Minibinder mutations against a DUF721 domain-containing protein

The target was the DUF721 domain-containing protein from Phycisphaerae bacterium.

Target sequence: MDDNTSKIERLQNWRAWKKPNLRVDQVMNSFCRSLKKSSKQLVQVQDAWLELIPNQLSTVSMPIALRNGTVEVIVDGAPTAYQVNRLIRAGLLRELQQRCSGSLQKIKVRVE

Starting binder sequence: MSVAEKILRNLRLIARYHPKNAEKMEELIREFEEVVKENGDDEEELIKFIDKAIEKYPELKIHLEFVKRLLRKEFKEEKNH

Here is the predicted structure of the unmutated complex.
Amino acid sequence: MDDNTSKIERLQNWRAWKKPNLRVDQVMNSFCRSLKKSSKQLVQVQDAWLELIPNQLSTVSMPIALRNGTVEVIVDGAPTAYQVNRLIRAGLLRELQQRCSGSLQKIKVRVE
Amino acid sequence: MSVAEKILRNLRLIARYHPKNAEKMEELIREFEEVVKENGDDEEELIKFIDKAIEKYPELKIHLEFVKRLLRKEFKEEKNH
Repeated sequence: MDDNTSKIERLQNWRAWKKPNLRVDQVMNSFCRSLKKSSKQLVQVQDAWLELIPNQLSTVSMPIALRNGTVEVIVDGAPTAYQVNRLIRAGLLRELQQRCSGSLQKIKVRVE
Repeated sequence: MSVAEKILRNLRLIARYHPKNAEKMEELIREFEEVVKENGDDEEELIKFIDKAIEKYPELKIHLEFVKRLLRKEFKEEKNH
């Protein structure tokens, strides 16, 4: 039994425990993981968007953000918004949900 | 409409969405226009530009990576015609 190895591990644990910001570090780590997970999900939606959206719409629309299960899609004008909303009614949300991990609940279309 | 013009429309859409990044996006749009003026619809030159833009403004990476994927898709579609 190696007491020197066990003693070193206890000293290293003692230093980590004495850090005054341990709870802040745990909150920051959880916050960072949540941001990374959201970015990965947005990229998956963007890839699925390019697979699913007709060519005529793909250059004038973009999934720009994903928040609380809502993907925000920006479009160049009302005609594009109309066509995207027709696709949503025809099942676009379900198609995106099948291709993406996580809980995608809604597509929000914004004209910019 | 050329691939470059289609990509330019997409870049302008991104610029309108993020006011705090709008000046960065407008700078990139001007530079993209110069690359197109000098090189035309050259896929490799346009991809190089986007890669350099991502290095310059890493905070725009998610959106510029989408633009890059769109650019490759559009050139693939053009080649099949």

All structures and outcomes here are computed predictions, untested by experiment.

1. His63Asn, in binder helix 4, left predicted binding about the same. The histidine had lain against target Met62 and Ile64 and hydrogen-bonded to the Ile64 backbone, whereas asparagine kept only the Met62 contact. A new hydrogen bond from binder Glu74 to target Ser58 may have compensated. The starting design remained the reference, the best so far.

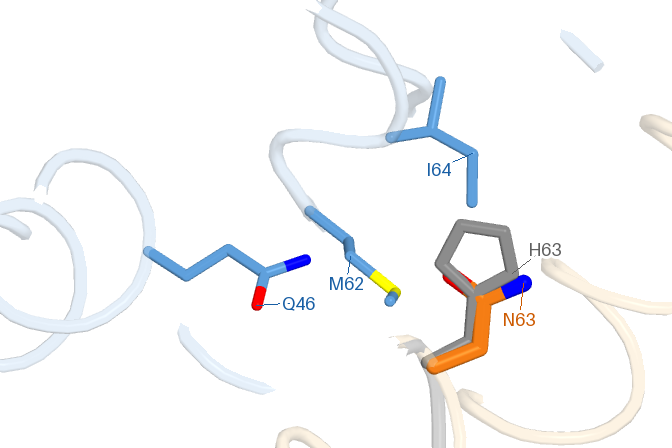
His63Asn near target Gln46, Met62 and Ile64, with the old side chain gray, the new one orange and target residues blue. Dashes in these pictures mark polar contacts in a single prediction; only those that persist from model to model count as bonds in the text.

2. Asn10Ser, in helix 1, was computed to be neutral and was not kept. The shorter serine lost the hydrogen bond to the target Thr59 backbone and only grazed Thr59 and Met62. Binder Glu74 and Glu77 also lost their packing against target Thr59 and Asn55, respectively, suggesting some tolerance in this polar region.

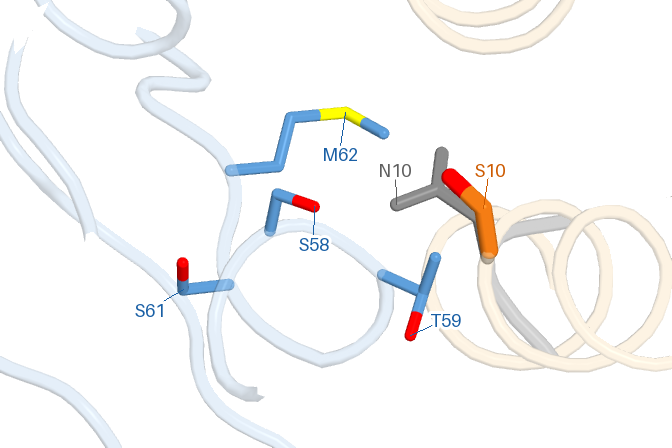
Asn10Ser beside target Ser58, Thr59, Ser61 and Met62.

3. Leu13Val and Arg16Phe in helix 1, with Lys73Asp in helix 4, made the design far less likely to bind, by the model. Leu13 had rested on target Ser61, Ile74 and Val75, Arg16 had hydrogen-bonded to the target Glu112 backbone, and Lys73 to target Asn55 and the Leu50 backbone. Valine has less reach, and the other replacements lack side-chain hydrogen-bond donors. The variant could not be placed reliably, and any of the three might have been responsible.

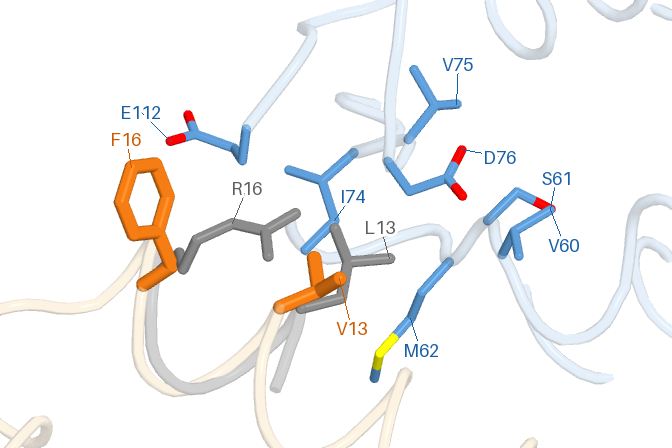
Leu13Val and Arg16Phe, overlaid on the reference pose, near target Ser61, Ile74, Val75 and Glu112.

4. Lys6Arg, in helix 1, was predicted to strengthen binding. Arginine lay against target Thr59 as lysine had, while binder Glu74 gained a hydrogen bond to target Ser58. The broad guanidinium group may cover the threonine better, but the contacts gave no clear explanation, since the same Ser58 bond had brought no net gain in trial 1. This variant became the reference.

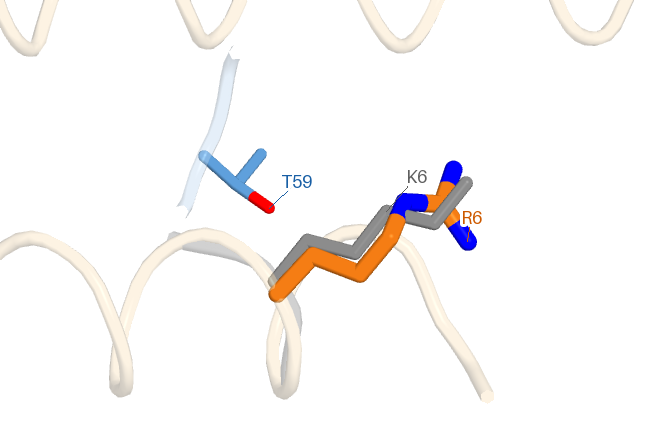
Lys6Arg next to target Thr59.

5. With Asp41Met in a loop, Ile54Met in helix 3 and His63Asn in helix 4, the modelled interface deteriorated sharply. Binder positions 41 and 54 had no consistent target contact before or after. Asn63 again kept target Met62 but lost Ile64, and hydrogen bonds disappeared from binder Asn10 to the target Thr59 backbone and from binder Glu74 to target Ser58. His63Asn alone had been neutral in the starting design, so the methionines may have contributed indirectly, through the binder's fold.

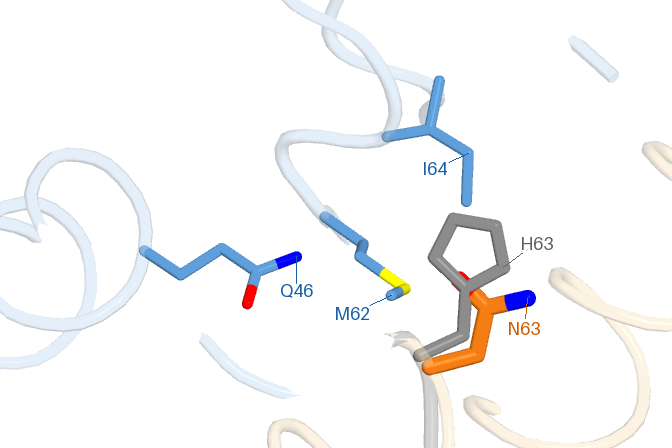
His63Asn with target Gln46, Met62 and Ile64.

6. The helix 4 mutations His63Lys, Phe66Met and Glu74Ala were computed to be highly unfavorable. No dependable binding mode emerged. In the reference, Phe66 sat among target Gln46, Leu50, Met62 and Pro63, a largely nonpolar patch that a flexible methionine might fill less well. The groups that hydrogen-bonded to target Ile64 and Ser58 were replaced at the same time, so the ring's own contribution was unresolved.

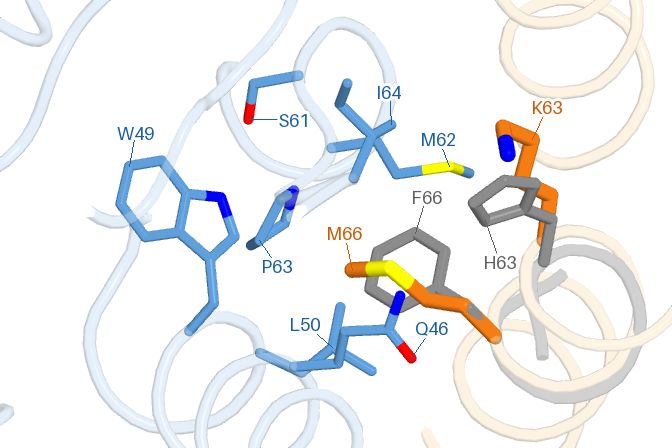
Phe66Met and His63Lys among target Gln46, Leu50, Met62, Pro63 and Ile64.

7. Tyr17Asn in helix 1, together with Phe66Lys and Lys73Arg in helix 4, was predicted to weaken binding greatly. The binder's placement became uncertain. Tyr17 had covered target Ile64, Ile74 and Glu112 while hydrogen-bonding to Glu72, a span asparagine probably cannot match. Lys66 would bring a charge into the nonpolar patch, and Arg73 might alter the hydrogen bond to target Asn55, though these effects could not be separated.

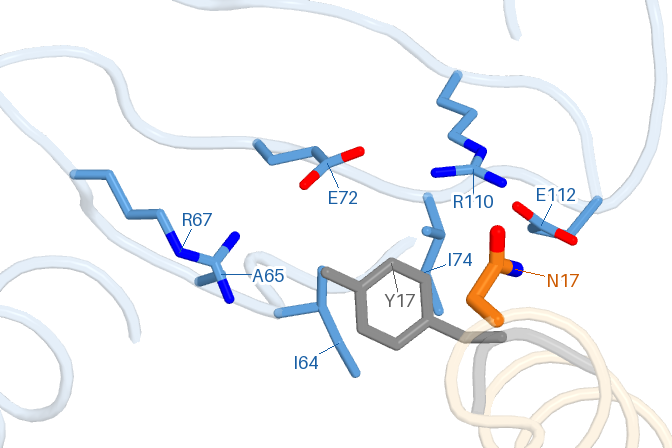
Tyr17Asn, overlaid on the reference pose, near target Ile64, Glu72, Ile74 and Glu112.

8. Arg6Leu, Leu13Tyr and Ile14Val, all in helix 1, left the design much less likely to bind, by the model. Leu13 had fitted against target Val60, Ser61, Ile74, Val75 and Asp76, where tyrosine may be too bulky. The shorter residues at binder positions 6 and 14 could also have loosened contacts with target Thr59 and Met62. Without a well-defined complex, these remained conjectures.

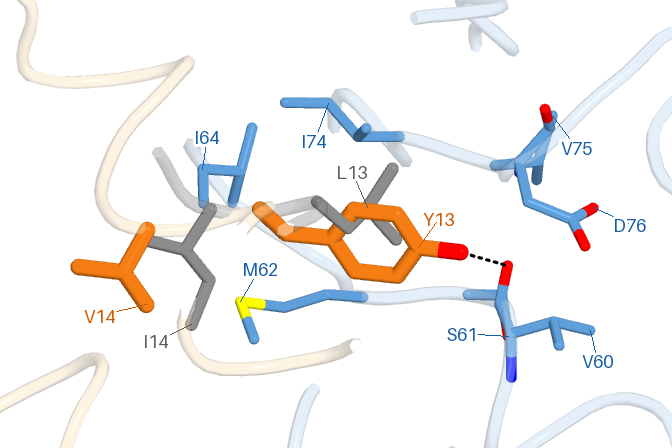
Leu13Tyr and Ile14Val near target Val60, Ser61, Met62, Ile74 and Val75.

9. Combining Ile62Ala, Lys73Thr and Glu74Asp in helix 4 was computed to be very unfavorable. Each mutation shortened an interface side chain: binder Ile62 had touched target Ser39 and Leu42, while Lys73 and Glu74 had hydrogen-bonded to target Asn55 and Ser58, respectively. The model found no convincing arrangement, perhaps because the helix lost reach at both ends of its contact face.

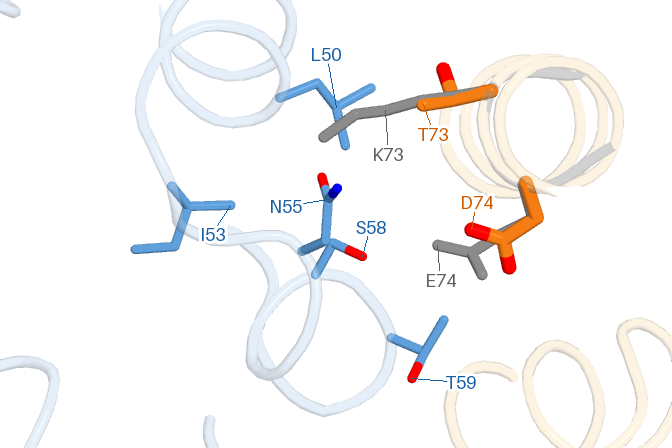
Glu74Asp and Lys73Thr, overlaid on the reference pose, near target Leu50, Asn55, Ser58 and Thr59.

10. With Ile14Phe in helix 1, Asp51Gln in helix 3 and His63Asn in helix 4, the modelled interface improved. Phe14 kept isoleucine's contact with target Met62 and extended to Ile64, covering more of the hydrophobic strand. This time Asn63 retained the histidine's contacts, including the hydrogen bond to the target Ile64 backbone, and added a bond to target Gln46. The nearby ring may have helped seat it, although no mutation could be credited alone. Binder position 51 stayed off the interface. Binder Arg9 traded its salt bridge with target Asp76 for contact with Val60, and binder Leu13 also left Asp76. All three mutations passed into the new reference.

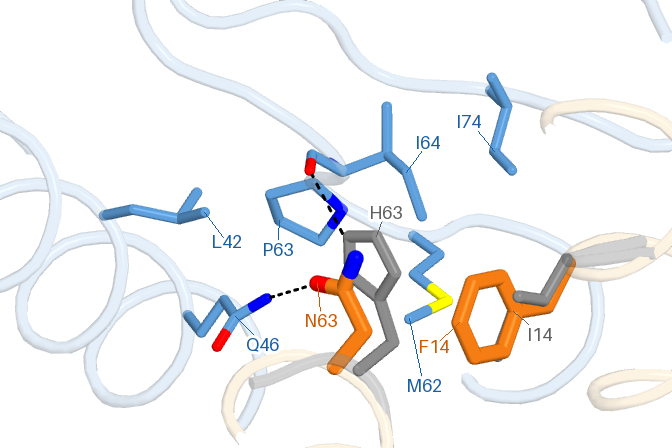
His63Asn and Ile14Phe with target Gln46, Met62, Pro63 and Ile64.

11. Glu78Ala, in helix 4, made no appreciable difference to predicted binding. Neither side chain engaged the target consistently, so this carboxylate appeared dispensable. The reference kept its glutamate.

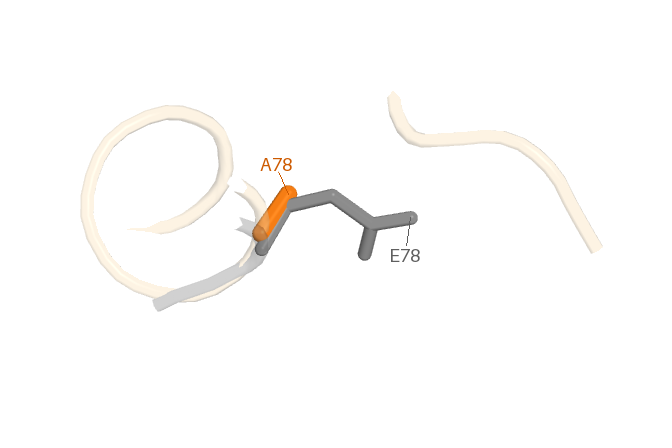
Glu78Ala, with no target residue close enough to draw.

12. Leu70Thr, in helix 4, was predicted to weaken binding. Leucine had spanned target Leu50, Ser58 and Thr59, but the smaller, more polar threonine reached only Leu50. Binder Asn10 and Asn63 also lost their hydrogen bonds to the target backbone at Thr59 and Ile64. This suggested that the leucine helped position both contacting helices.

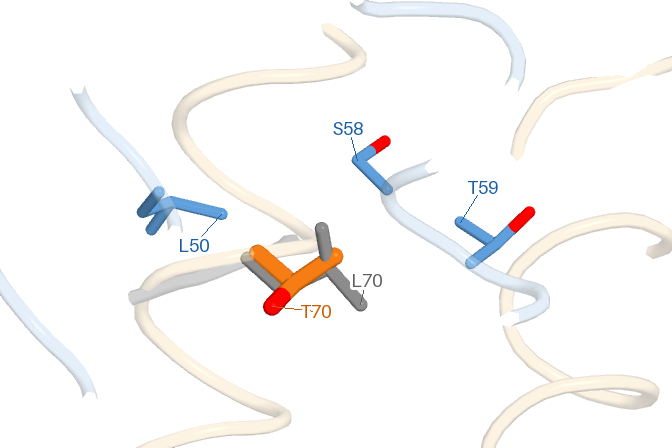
Leu70Thr beside target Leu50, Ser58 and Thr59.

13. After Asn10His in helix 1, Asn39His in helix 2 and Phe75Tyr in helix 4, the modelled interface deteriorated. His10 preserved the hydrogen bond to the target Thr59 backbone and reached Met62, while binder Phe14 lost its contact with that methionine. The imidazole may have competed with the phenyl ring for space. Binder positions 39 and 75 made no lasting target contact, but indirect effects remained possible.

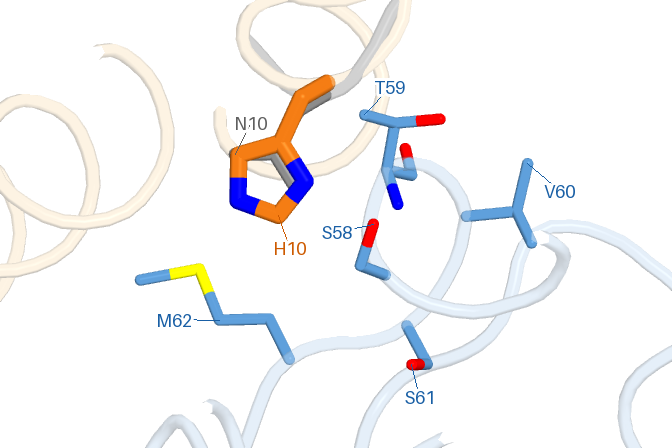
Asn10His alongside target Ser58 through Met62.

14. Arg6Trp in helix 1, plus Phe66Trp and Leu70Met in helix 4, made binding far less likely, by the model. No reliable complex was obtained. Phe66 and Leu70 had shared target Leu50, and Arg6 and Leu70 had shared target Thr59. The replacements were all largely hydrophobic, which suggested that size and shape mattered at one or more of these sites.

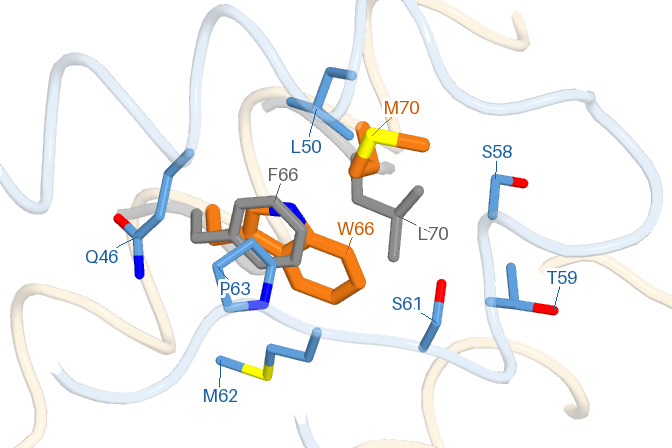
Phe66Trp and Leu70Met, overlaid on the reference pose, near target Gln46, Leu50, Thr59 and Met62.

15. The loop mutation Asp41Met, now alone, was computed to be unfavorable. Neither residue held a contact with the target. Binder Tyr17 gained contact with target Glu112 and binder Arg9 lost target Val60, which hardly explained the result. Aspartate may suit this loop better, and its loss could have contributed in trial 5.

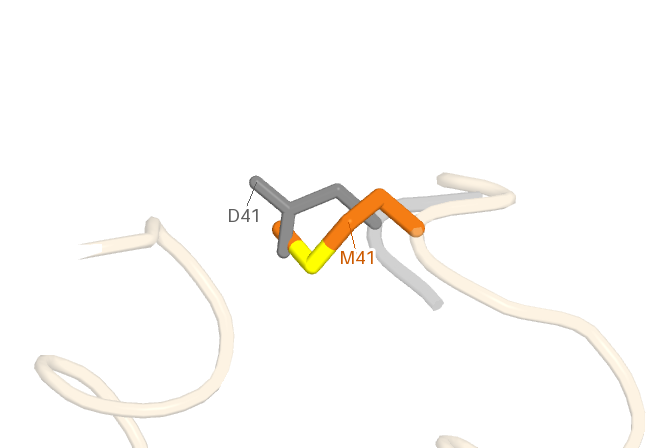
Asp41Met, with no target residue within drawing range.

16. Arg9Phe in helix 1, with Leu70Ile and Glu74Pro in helix 4, was predicted to weaken binding severely. The model could not settle on a placement. Arg9 had hydrogen-bonded to target Thr59 and Glu74 to target Ser58, and neither replacement side chain could do so. Proline may also have distorted helix 4, and a β-branched isoleucine might fit position 70 poorly, as threonine seemed to.

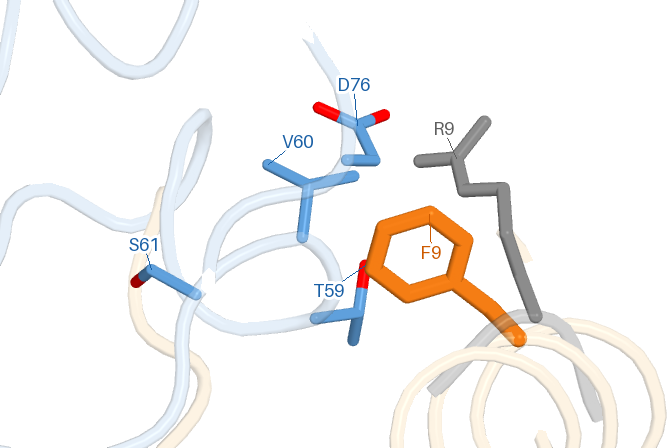
Arg9Phe, overlaid on the reference pose, near target Thr59, Val60, Ser61 and Asp76.

17. With Arg16Phe alone, in helix 1, the modelled interface deteriorated greatly. Phenylalanine still lay against target Glu112 but lost the hydrogen bond to its backbone. This acidic residue ends the modelled chain and probably favors a positively charged donor. Binder Lys73 also stopped packing against target Leu50, and a restored salt bridge from binder Arg9 to target Asp76 did not compensate. This mutation may therefore explain much of trial 3.

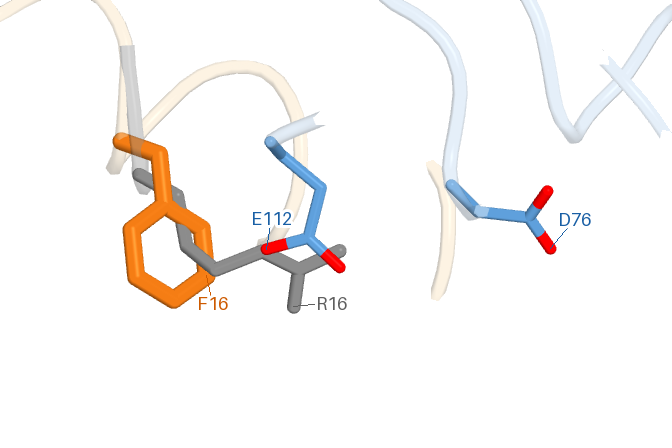
Arg16Phe near target Asp76 and Glu112.

18. Glu55Arg, in helix 3, left predicted binding essentially unchanged. Neither residue made persistent contact with the target, which probably explained why reversing the charge was tolerated. The mutation was not carried forward.

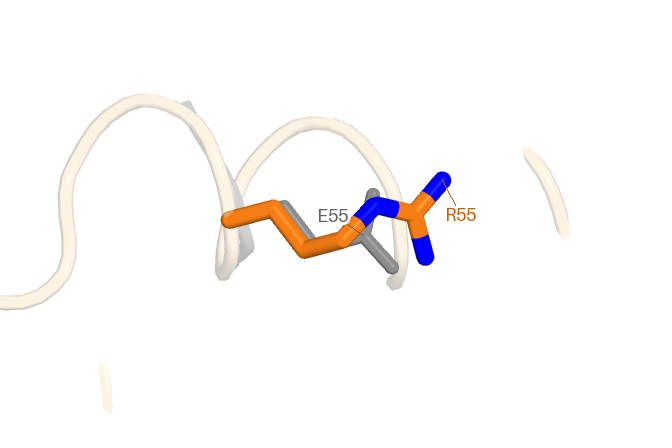
Glu55Arg, with no target residue near enough to show.

The best design overall came from trial 10 and carried Lys6Arg, Ile14Phe, Asp51Gln and His63Asn. By the model, it was far more likely to bind than the starting design, and its interface was predicted with confidence.

Final binder sequence: MSVAERILRNLRLFARYHPKNAEKMEELIREFEEVVKENGDDEEELIKFIQKAIEKYPELKINLEFVKRLLRKEFKEEKNH

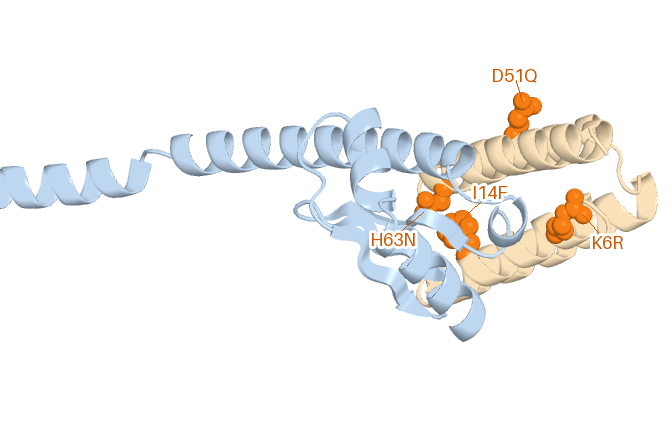
The whole final complex, with the target pale blue, the binder pale orange and side chains that differ from the start as orange spheres.

The predictions favored a closely fitted hydrophobic center on binder helices 1 and 4. Leu13 met target Val60, Ile74 and Val75, the rings of Phe14 and Tyr17 together covered target Met62, Ile64 and Ile74, and Phe66 and Leu70 shared target Leu50, with binder Ile62 against target Leu42. Of these, only Leu70 was mutated alone, so the other preferences were less certain.

Around that center, the model favored hydrogen-bonding side chains, most clearly binder Arg16 at target Glu112. Arginine was preferred to lysine at binder position 6, and Asn63 bonded to target Gln46 and Ile64 in the design that also gained Phe14. Binder Arg69 paired with target Asp47, and the long polar Lys73 and Glu74 reached target Asn55 and Ser58. The predictions argued against phenylalanine at binder position 16, threonine at 70 and methionine at loop position 41, and against combinations that shortened, enlarged or charged the side chains of the hydrophobic center.